Minibinder design against Deinococcus radiodurans uridine kinase

The target is uridine kinase from Deinococcus radiodurans.

Target sequence: MSGPGTPFVIGVAGGSGSGKTTVTRRVIETVGREGVAVLNQDNYYRDQSDIPFESRLHTNYDHPAAFDWALLREQLDALLAGVPIEMPEYDFTQHTRAAHTTRVLPGRVVVLEGFFALYDEELRSRMGLKVFVDADADVRFIRRLLRDTQERGRTPESVIEQYLGFVRPMHLSFVEPTKRYADVIIPHGGMNEPALDMLAARIRVMAQRD

Starting binder: GIPPEYSPETQRLLRDAIRFAENIPTDDPAFMRKWAKYFLRSTGPLFGLDLSEKRKDEFAKFVVEEALEAKRARRAAEQ

This is the structural model for those sequences.
Amino acid sequence: MSGPGTPFVIGVAGGSGSGKTTVTRRVIETVGREGVAVLNQDNYYRDQSDIPFESRLHTNYDHPAAFDWALLREQLDALLAGVPIEMPEYDFTQHTRAAHTTRVLPGRVVVLEGFFALYDEELRSRMGLKVFVDADADVRFIRRLLRDTQERGRTPESVIEQYLGFVRPMHLSFVEPTKRYADVIIPHGGMNEPALDMLAARIRVMAQRD
Amino acid sequence: GIPPEYSPETQRLLRDAIRFAENIPTDDPAFMRKWAKYFLRSTGPLFGLDLSEKRKDEFAKFVVEEALEAKRARRAAEQ
């Protein structure tokens, strides 16, 4: 539990398409946008500018080694110390870190959102609340299929091959087991209003600390 | 078991690859072999590995053999 004046850290994990963003939105609605700092883990993939573009095209983004954990830990610690950060942005067309950053100001609450949010022990040790958003694998796959075919120019066949070969095995090996670290498991994702209400009530208490 | 002639880093990646391959919902050896080679290409560089084509072929063959054996054992246990 963080002491007085120290931001309250919430980790929000779950598979791709699980509804993690809905939980993060609820935190913002509960605390107020100016009181919440959000770290989107998808921004923290490693800088690959020093390798050829053709090599970057094959990067396994579903593996935990693809993330810059050191930077993420450093920036979380800075926010906890009341220091603004320059959160990286990732360019998925160039498969490397973008030239631009997003300035993130300290808040009374920090949300770390990502399918690997509960993976790193050091990050977990800083969290006052660990949430795993659980959604059925078929629902998550359908959401991914629709997004990738409609928005990213992928064929259904290529999405299926990627899912069977990488997304599902990596999820089962690295994401799903982190559920055991969760303080709260939210089944049905953003459709679980009672669970979201309970979460909001807890966050309201933690964010107001008189 | 894992061939001892591989480096410790390669052995770690091999163990992970076998574990991942066990969770692929197909027993098609050709698919699994393609997967294993692509996994090594996509994930190996994250660990600083740059294996020869011969070593990549050996890696893929071993992953397929071990994963299929594990899948068969799991199905037998579910009977």
């Amino acid at each position: 539990m963080s002491g007085p004046g120290t931001p309250f850290v919430i980790g929000v994990a779950g598979g791709s398409g699980s509804g993690k963003t809905t939980v993060t939105r609820r935190v913002i609605e509960t605390v107020g946008r100016e009181g919440v700092a959000v770290l989107n883990q998808d921004n923290y993939y490693r800088d690959q500018s020093d390798i050829p573009f053709e090599s970057r095209l094959h990067t396994n983004y579903d593996h935990p080694a693809a993330f810059d954990w050191a930077l993420l830990r450093e920036q979380l610690d800075a926010l906890l110390a009341g220091v603004p950060i320059e959160m990286p942005e990732y360019d998925f067309t160039q498969h490397t870190r973008a030239a631009h950053t997003t300035r993130v100001l300290p808040g009374r609450v920090v949300v770390l959102e990502g399918f690997f949010a509960l993976y790193d022990e050091e990050l977990r040790s800083r969290m006052g609340l660990k949430v795993f958003v659980d959604a059925d694998a078929d629902v998550r796959f359908i959401r991914r299929l629709l997004r990738d075919t409609q928005e990213r120019g992928r064929t259904p066949e290529s999405v299926i091959e990627q899912y069977l070969g990488f997304v599902r095995p990596m999820h089962l090996s690295f994401v799903e087991p982190t559920k055991r670290y969760a303080d709260v498991i939210i089944p049905h994702g953003g459709m679980n209003e009672p669970a979201l209400d309970m979460l909001a009530a807890r966050i309201r208490v933690m964010a107001q600390r008189d | 078991g894992i061939p001892p002639e591989y480096s410790p880093e390669t052995q770690r990646l091999l163990r992970d690859a076998i574990r991942f391959a066990e969770n692929i919902p197909t027993d098609d050896p050709a698919f699994m072999r393609k997967w294993a080679k692509y996994f090594l290409r996509s994930t190996g560089p994250l660990f600083g590995l740059d294996l020869s084509e011969k070593r990549k072929d050996e890696f893929a063959k071993f992953v397929v053999e071990e994963a299929l054996e594990a899948k068969r054992a799991r199905r037998a246990a579910e009977q």

Every structure and binding effect described here is a computational prediction, not a measurement.

1. With F20Q+N23Y+S42N in place, the binder is predicted to match the baseline, here the starting design. In binder helix 1, Phe20 lies against target His63, Pro169, Met170, Ser173 and Phe174, whereas Gln20 keeps only Met170. Tyr23 adds contact with target Pro169, Leu172 and Ser173, and Asn42 in helix 2 gains a hydrogen bond to the backbone of target His58. Losses and gains may cancel. The baseline stays.

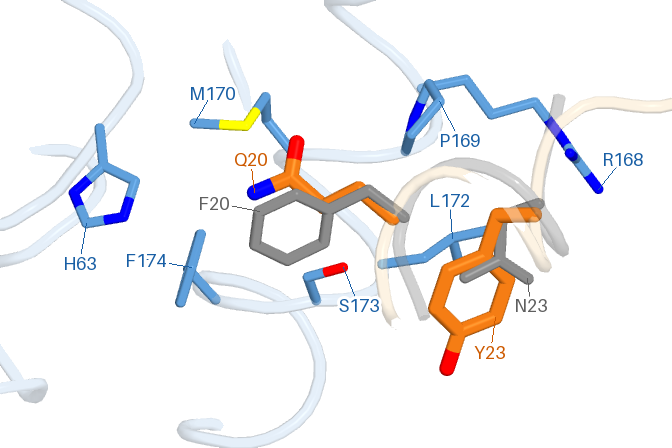
F20Q+N23Y near target His63, Pro169, Met170 and Ser173, with old side chains gray, new ones orange and target residues blue. Each close-up shows one of several predicted models, with close polar atoms joined by dashes; the discussion ignores those that don't recur across predictions.

2. When F62L is introduced, predicted binding is slightly weakened. Binder Phe62, in helix 3, has no stable contact with the target, and the mutant cannot be placed reliably, so contacts do not explain the result. The mutation is dropped.

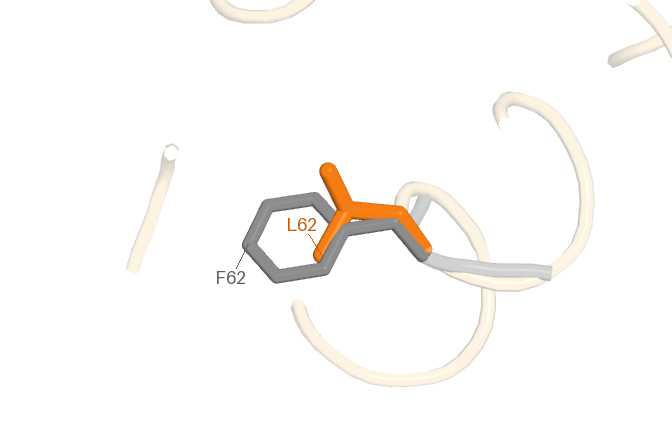
F62L, with the old binder laid onto the new pose and no target residue close enough to draw.

3. R41K seems not to matter for modelled binding. Either long, positively charged side chain rests against target His58 from helix 2. Elsewhere, binder Asn23 trades a hydrogen bond with target Arg168 for one with Ser173, among other small shifts. Arg41 stays.

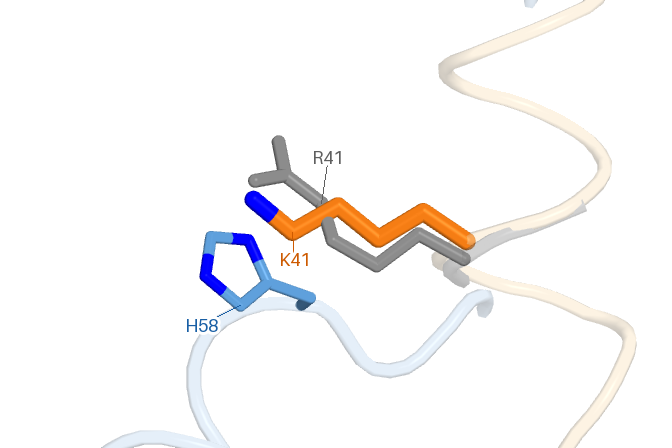
R41K beside target His58.

4. The F31L+W35H+F47H variant is predicted to be a far stronger binder than the baseline. Yet all three helix 2 positions lose contact. Leu31 gives up a marginal touch on target Gly165, His35 still meets Gly165 but loses the hydrogen bond to its backbone and the packing against Phe166, and His47 only grazes target His63 and Ala65. In helix 1, binder Asp16 and Arg19 take over target Phe174 and Ser173 from binder Phe20. That rearrangement may contribute, but no single mutation can be credited. This design becomes the baseline.

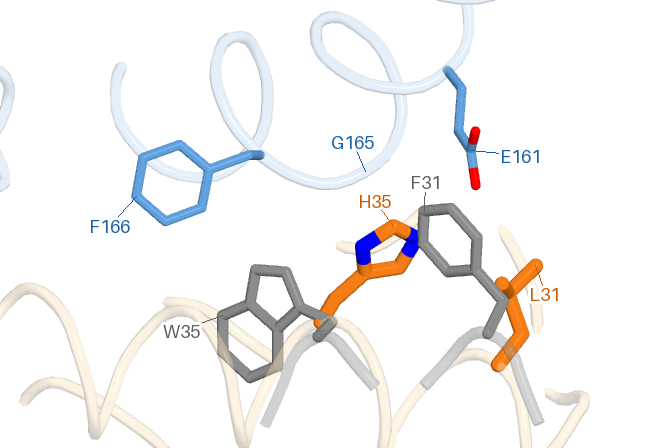
F31L+W35H near target Glu161, Gly165 and Phe166.

5. With H35W in place, the binder is expected to slightly outbind the baseline. His35 reaches only target Gly165, while the restored tryptophan covers Glu161, Gln162, Gly165 and Phe166. Its broad ring plausibly suits the flat patch that glycine leaves on the target helix. Trp35 is carried forward, and the reversion implies that the previous gain comes from F31L, F47H or both.

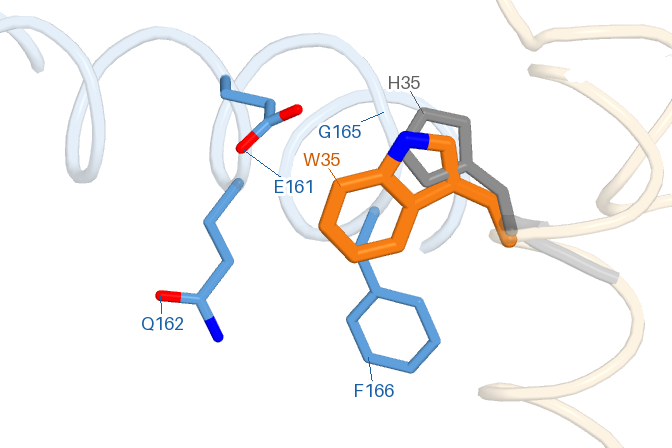
H35W against target Glu161, Gln162, Gly165 and Phe166.

6. When W35Y is introduced, computed binding is weakened. Tyr35 hydrogen-bonds to the backbone of target Glu161 and keeps Gly165, but loses the rest of tryptophan's packing. Broad coverage seems worth more than the new bond, although it cannot explain why the smaller histidine costs less. Trp35 stays.

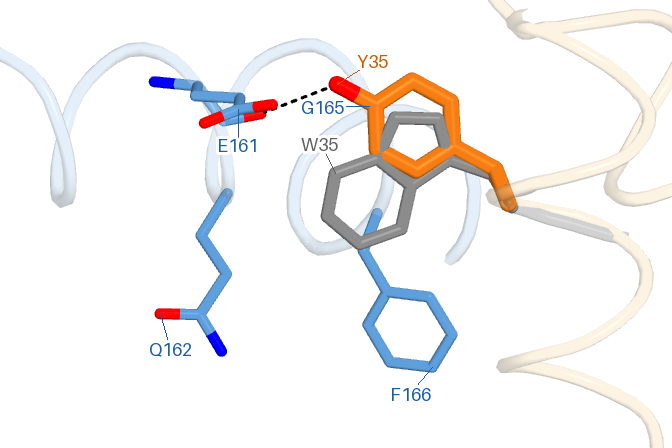
W35Y against target Glu161, Gln162, Gly165 and Phe166.

7. L31Y seems to help predicted binding slightly. Leu31 makes no lasting target contact, whereas Tyr31 reaches target Gly165, one helical turn from binder Trp35. A second aromatic ring may cover this exposed stretch of backbone more fully. Tyr31 joins the baseline.

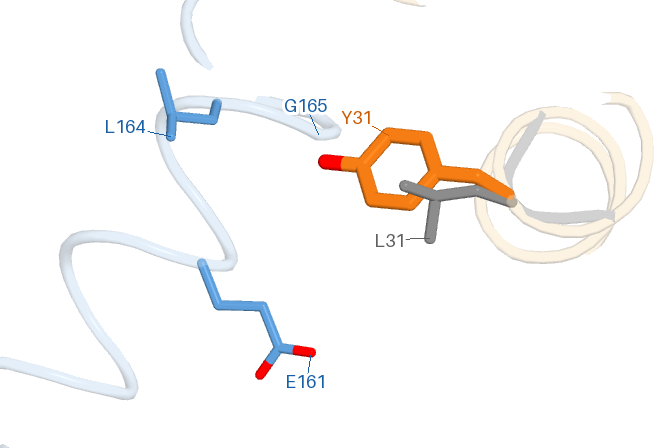
L31Y near target Glu161, Leu164 and Gly165.

8. The R19I variant is predicted to bind about as well as the baseline. In helix 1, Ile19 keeps arginine's packing and backbone hydrogen bond with target Ser173 but loses Phe174. A bond made through the backbone needs no particular side chain, which may explain the tolerance. Arg19 stays.

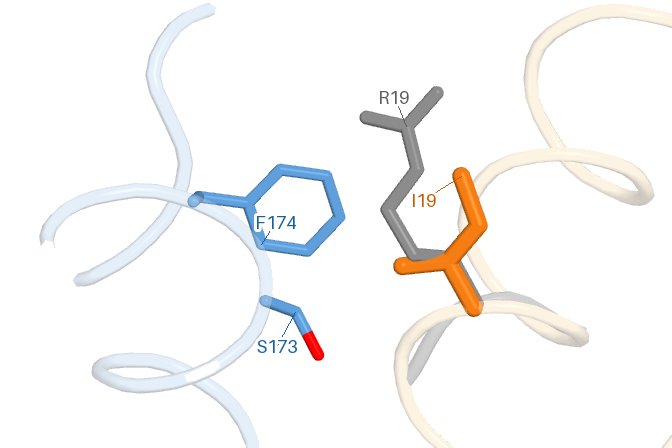
R19I beside target Ser173 and Phe174.

9. With P25D in place, the binder appears in the model to slightly outbind the baseline. In the loop between helices 1 and 2, Pro25 skims target Leu164, while Asp25 skims Arg168. A negative charge near that arginine could be favorable, but the contact is too faint to settle the reason. Asp25 is carried forward.

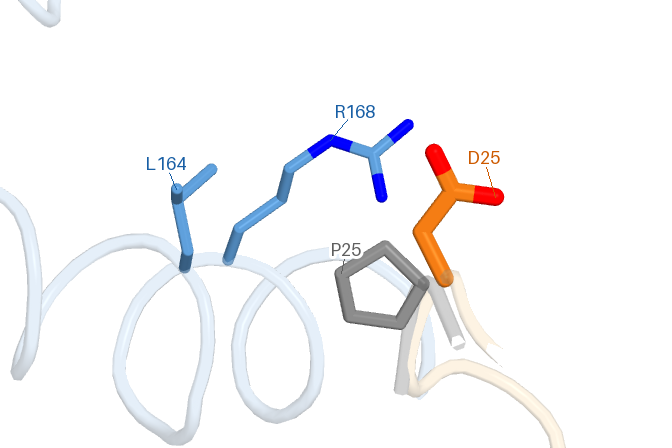
P25D near target Leu164 and Arg168.

10. When K34Y is introduced, predicted binding is essentially unchanged. Lys34 in helix 2 forms a salt bridge with target Glu161, and Tyr34 finds no consistent partner. Binder contacts with target Phe174 and His58 also lapse. The bridge may be worth little, as is common for charge pairs exposed to water. Lys34 stays.

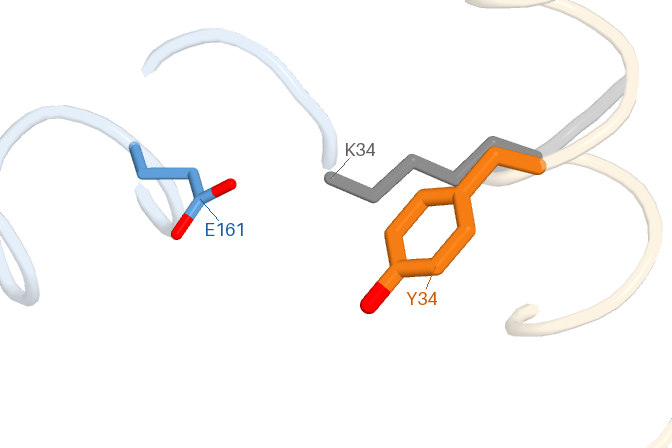
K34Y beside target Glu161.

11. R41K, repeated on the current baseline, again seems not to matter for computed binding. Lys41 preserves the contact with target His58. Binder Tyr31 gains a hydrogen bond to the backbone of target Gly165, while binder Tyr38 loses one to target Gln162. The mutation is not kept.

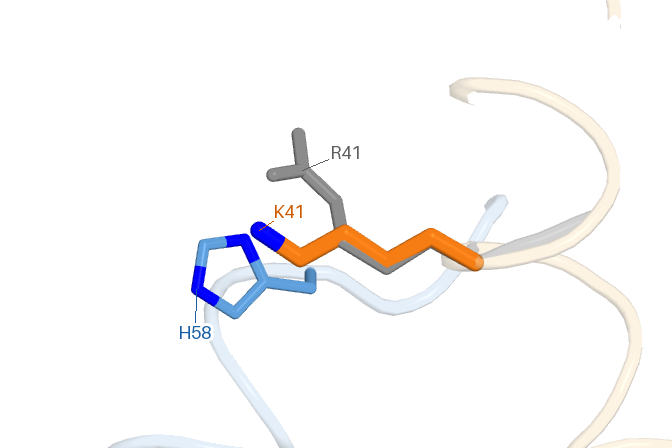
R41K next to target His58.

12. The I24S variant is much the same as the baseline in predicted binding. Shortening this loop residue removes its contact with target Pro169, while neighboring binder Asp25 gains a salt bridge with target Arg168. The bridge may offset that loss and others at target Gln162 and His58. Ile24 stays.

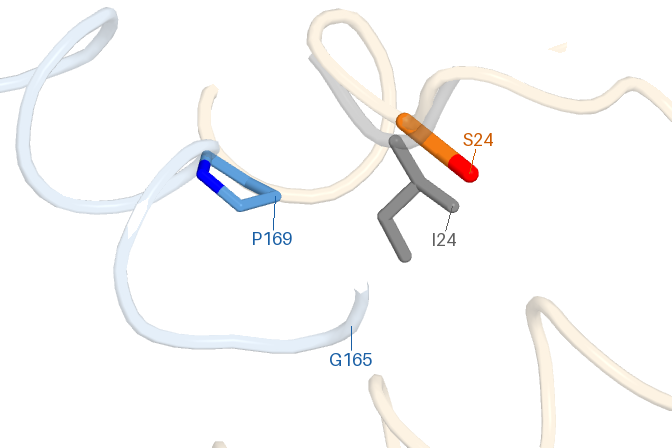
I24S near target Gly165 and Pro169.

13. With R19M in place, the binder is expected to match the baseline. Met19 reproduces arginine's backbone hydrogen bond to target Ser173 and its packing against Ser173 and Phe174. Together with R19I, this suggests that the positive charge is dispensable. The baseline is unchanged.

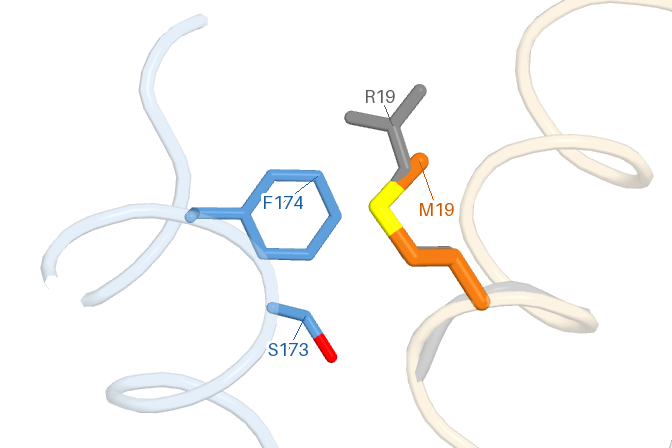
R19M beside target Ser173 and Phe174.

14. When N23M+Y31W+T43Q is introduced, predicted binding is greatly weakened. In the baseline, binder Asn23 hydrogen-bonds to target Ser173, Tyr31 lies on target Gly165, and Thr43 hydrogen-bonds to target Asn60 while touching His63. All three replacements are larger and might disrupt these fits, but the modelled complex is too uncertain to show new contacts or single out a cause. None is kept.

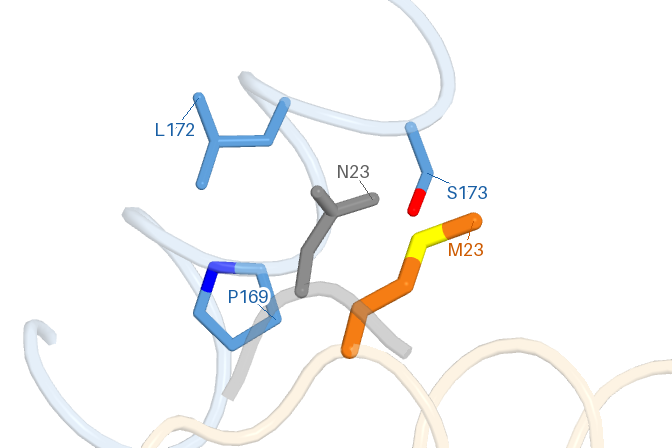
N23M near target Pro169, Leu172 and Ser173.

15. S42T seems to make no difference to predicted binding. In helix 2, Thr42 keeps serine's packing and backbone-to-backbone hydrogen bond with target Asn60 and adds contact with His58, while binder Tyr31 slips off target Gly165. The backbone bond, which also survives with Asn42, may be what counts here. Ser42 stays.

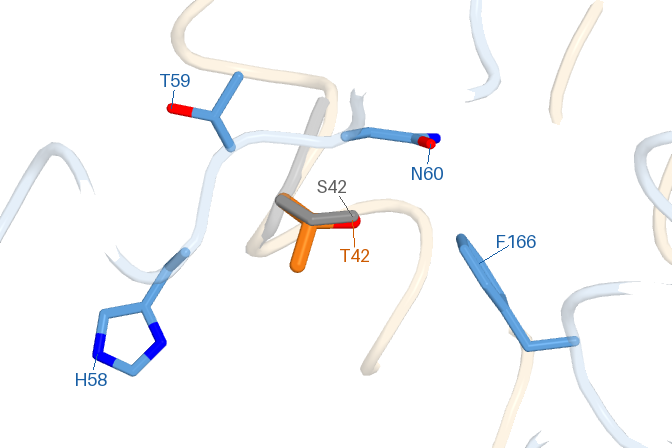
S42T among target His58, Thr59, Asn60 and Phe166.

The best overall is design 9, which differs from the start by P25D+F31Y+F47H. It is predicted to bind far better than the starting binder, with a confidently modelled interface.

Final binder: GIPPEYSPETQRLLRDAIRFAENIDTDDPAYMRKWAKYFLRSTGPLHGLDLSEKRKDEFAKFVVEEALEAKRARRAAEQ

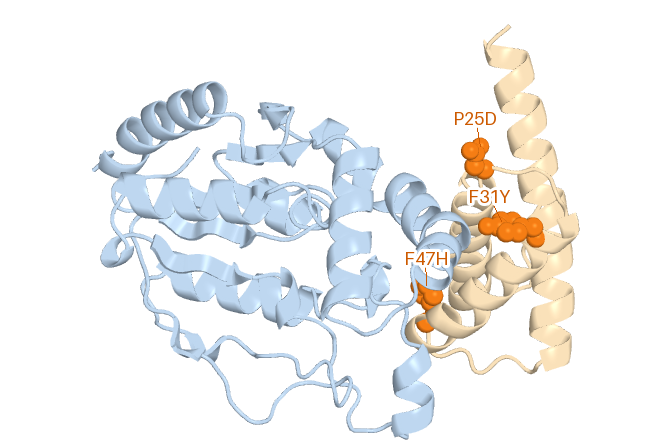
The final complex, with the target pale blue, the binder pale orange and side chains that differ from the start as orange spheres.

The predictions favor a binder that lays aromatic side chains along the target helix from Glu161 to Met170. Tryptophan is the best residue tried at binder position 35, and tyrosine slightly beats leucine at 31. Binder Phe20, Tyr38 and Phe39 also gather around target Phe166, though none is tested alone. Small polar residues flank this patch: binder Asn23 bonds to target Ser173, and binder Ser42 and Thr43 to target Asn60. Aspartate is mildly favored at binder position 25, near target Arg168. The largest predicted gain follows replacement of binder Phe31 and Phe47 together, with histidine at 47, for reasons the contacts leave open.

Binder positions 19, 24, 34, 41 and 42 tolerate the substitutions tried. The predictions argue against tyrosine at 35, mildly against histidine at 35 or leucine at 62, and most strongly against combining the bulkier Met23, Trp31 and Gln43.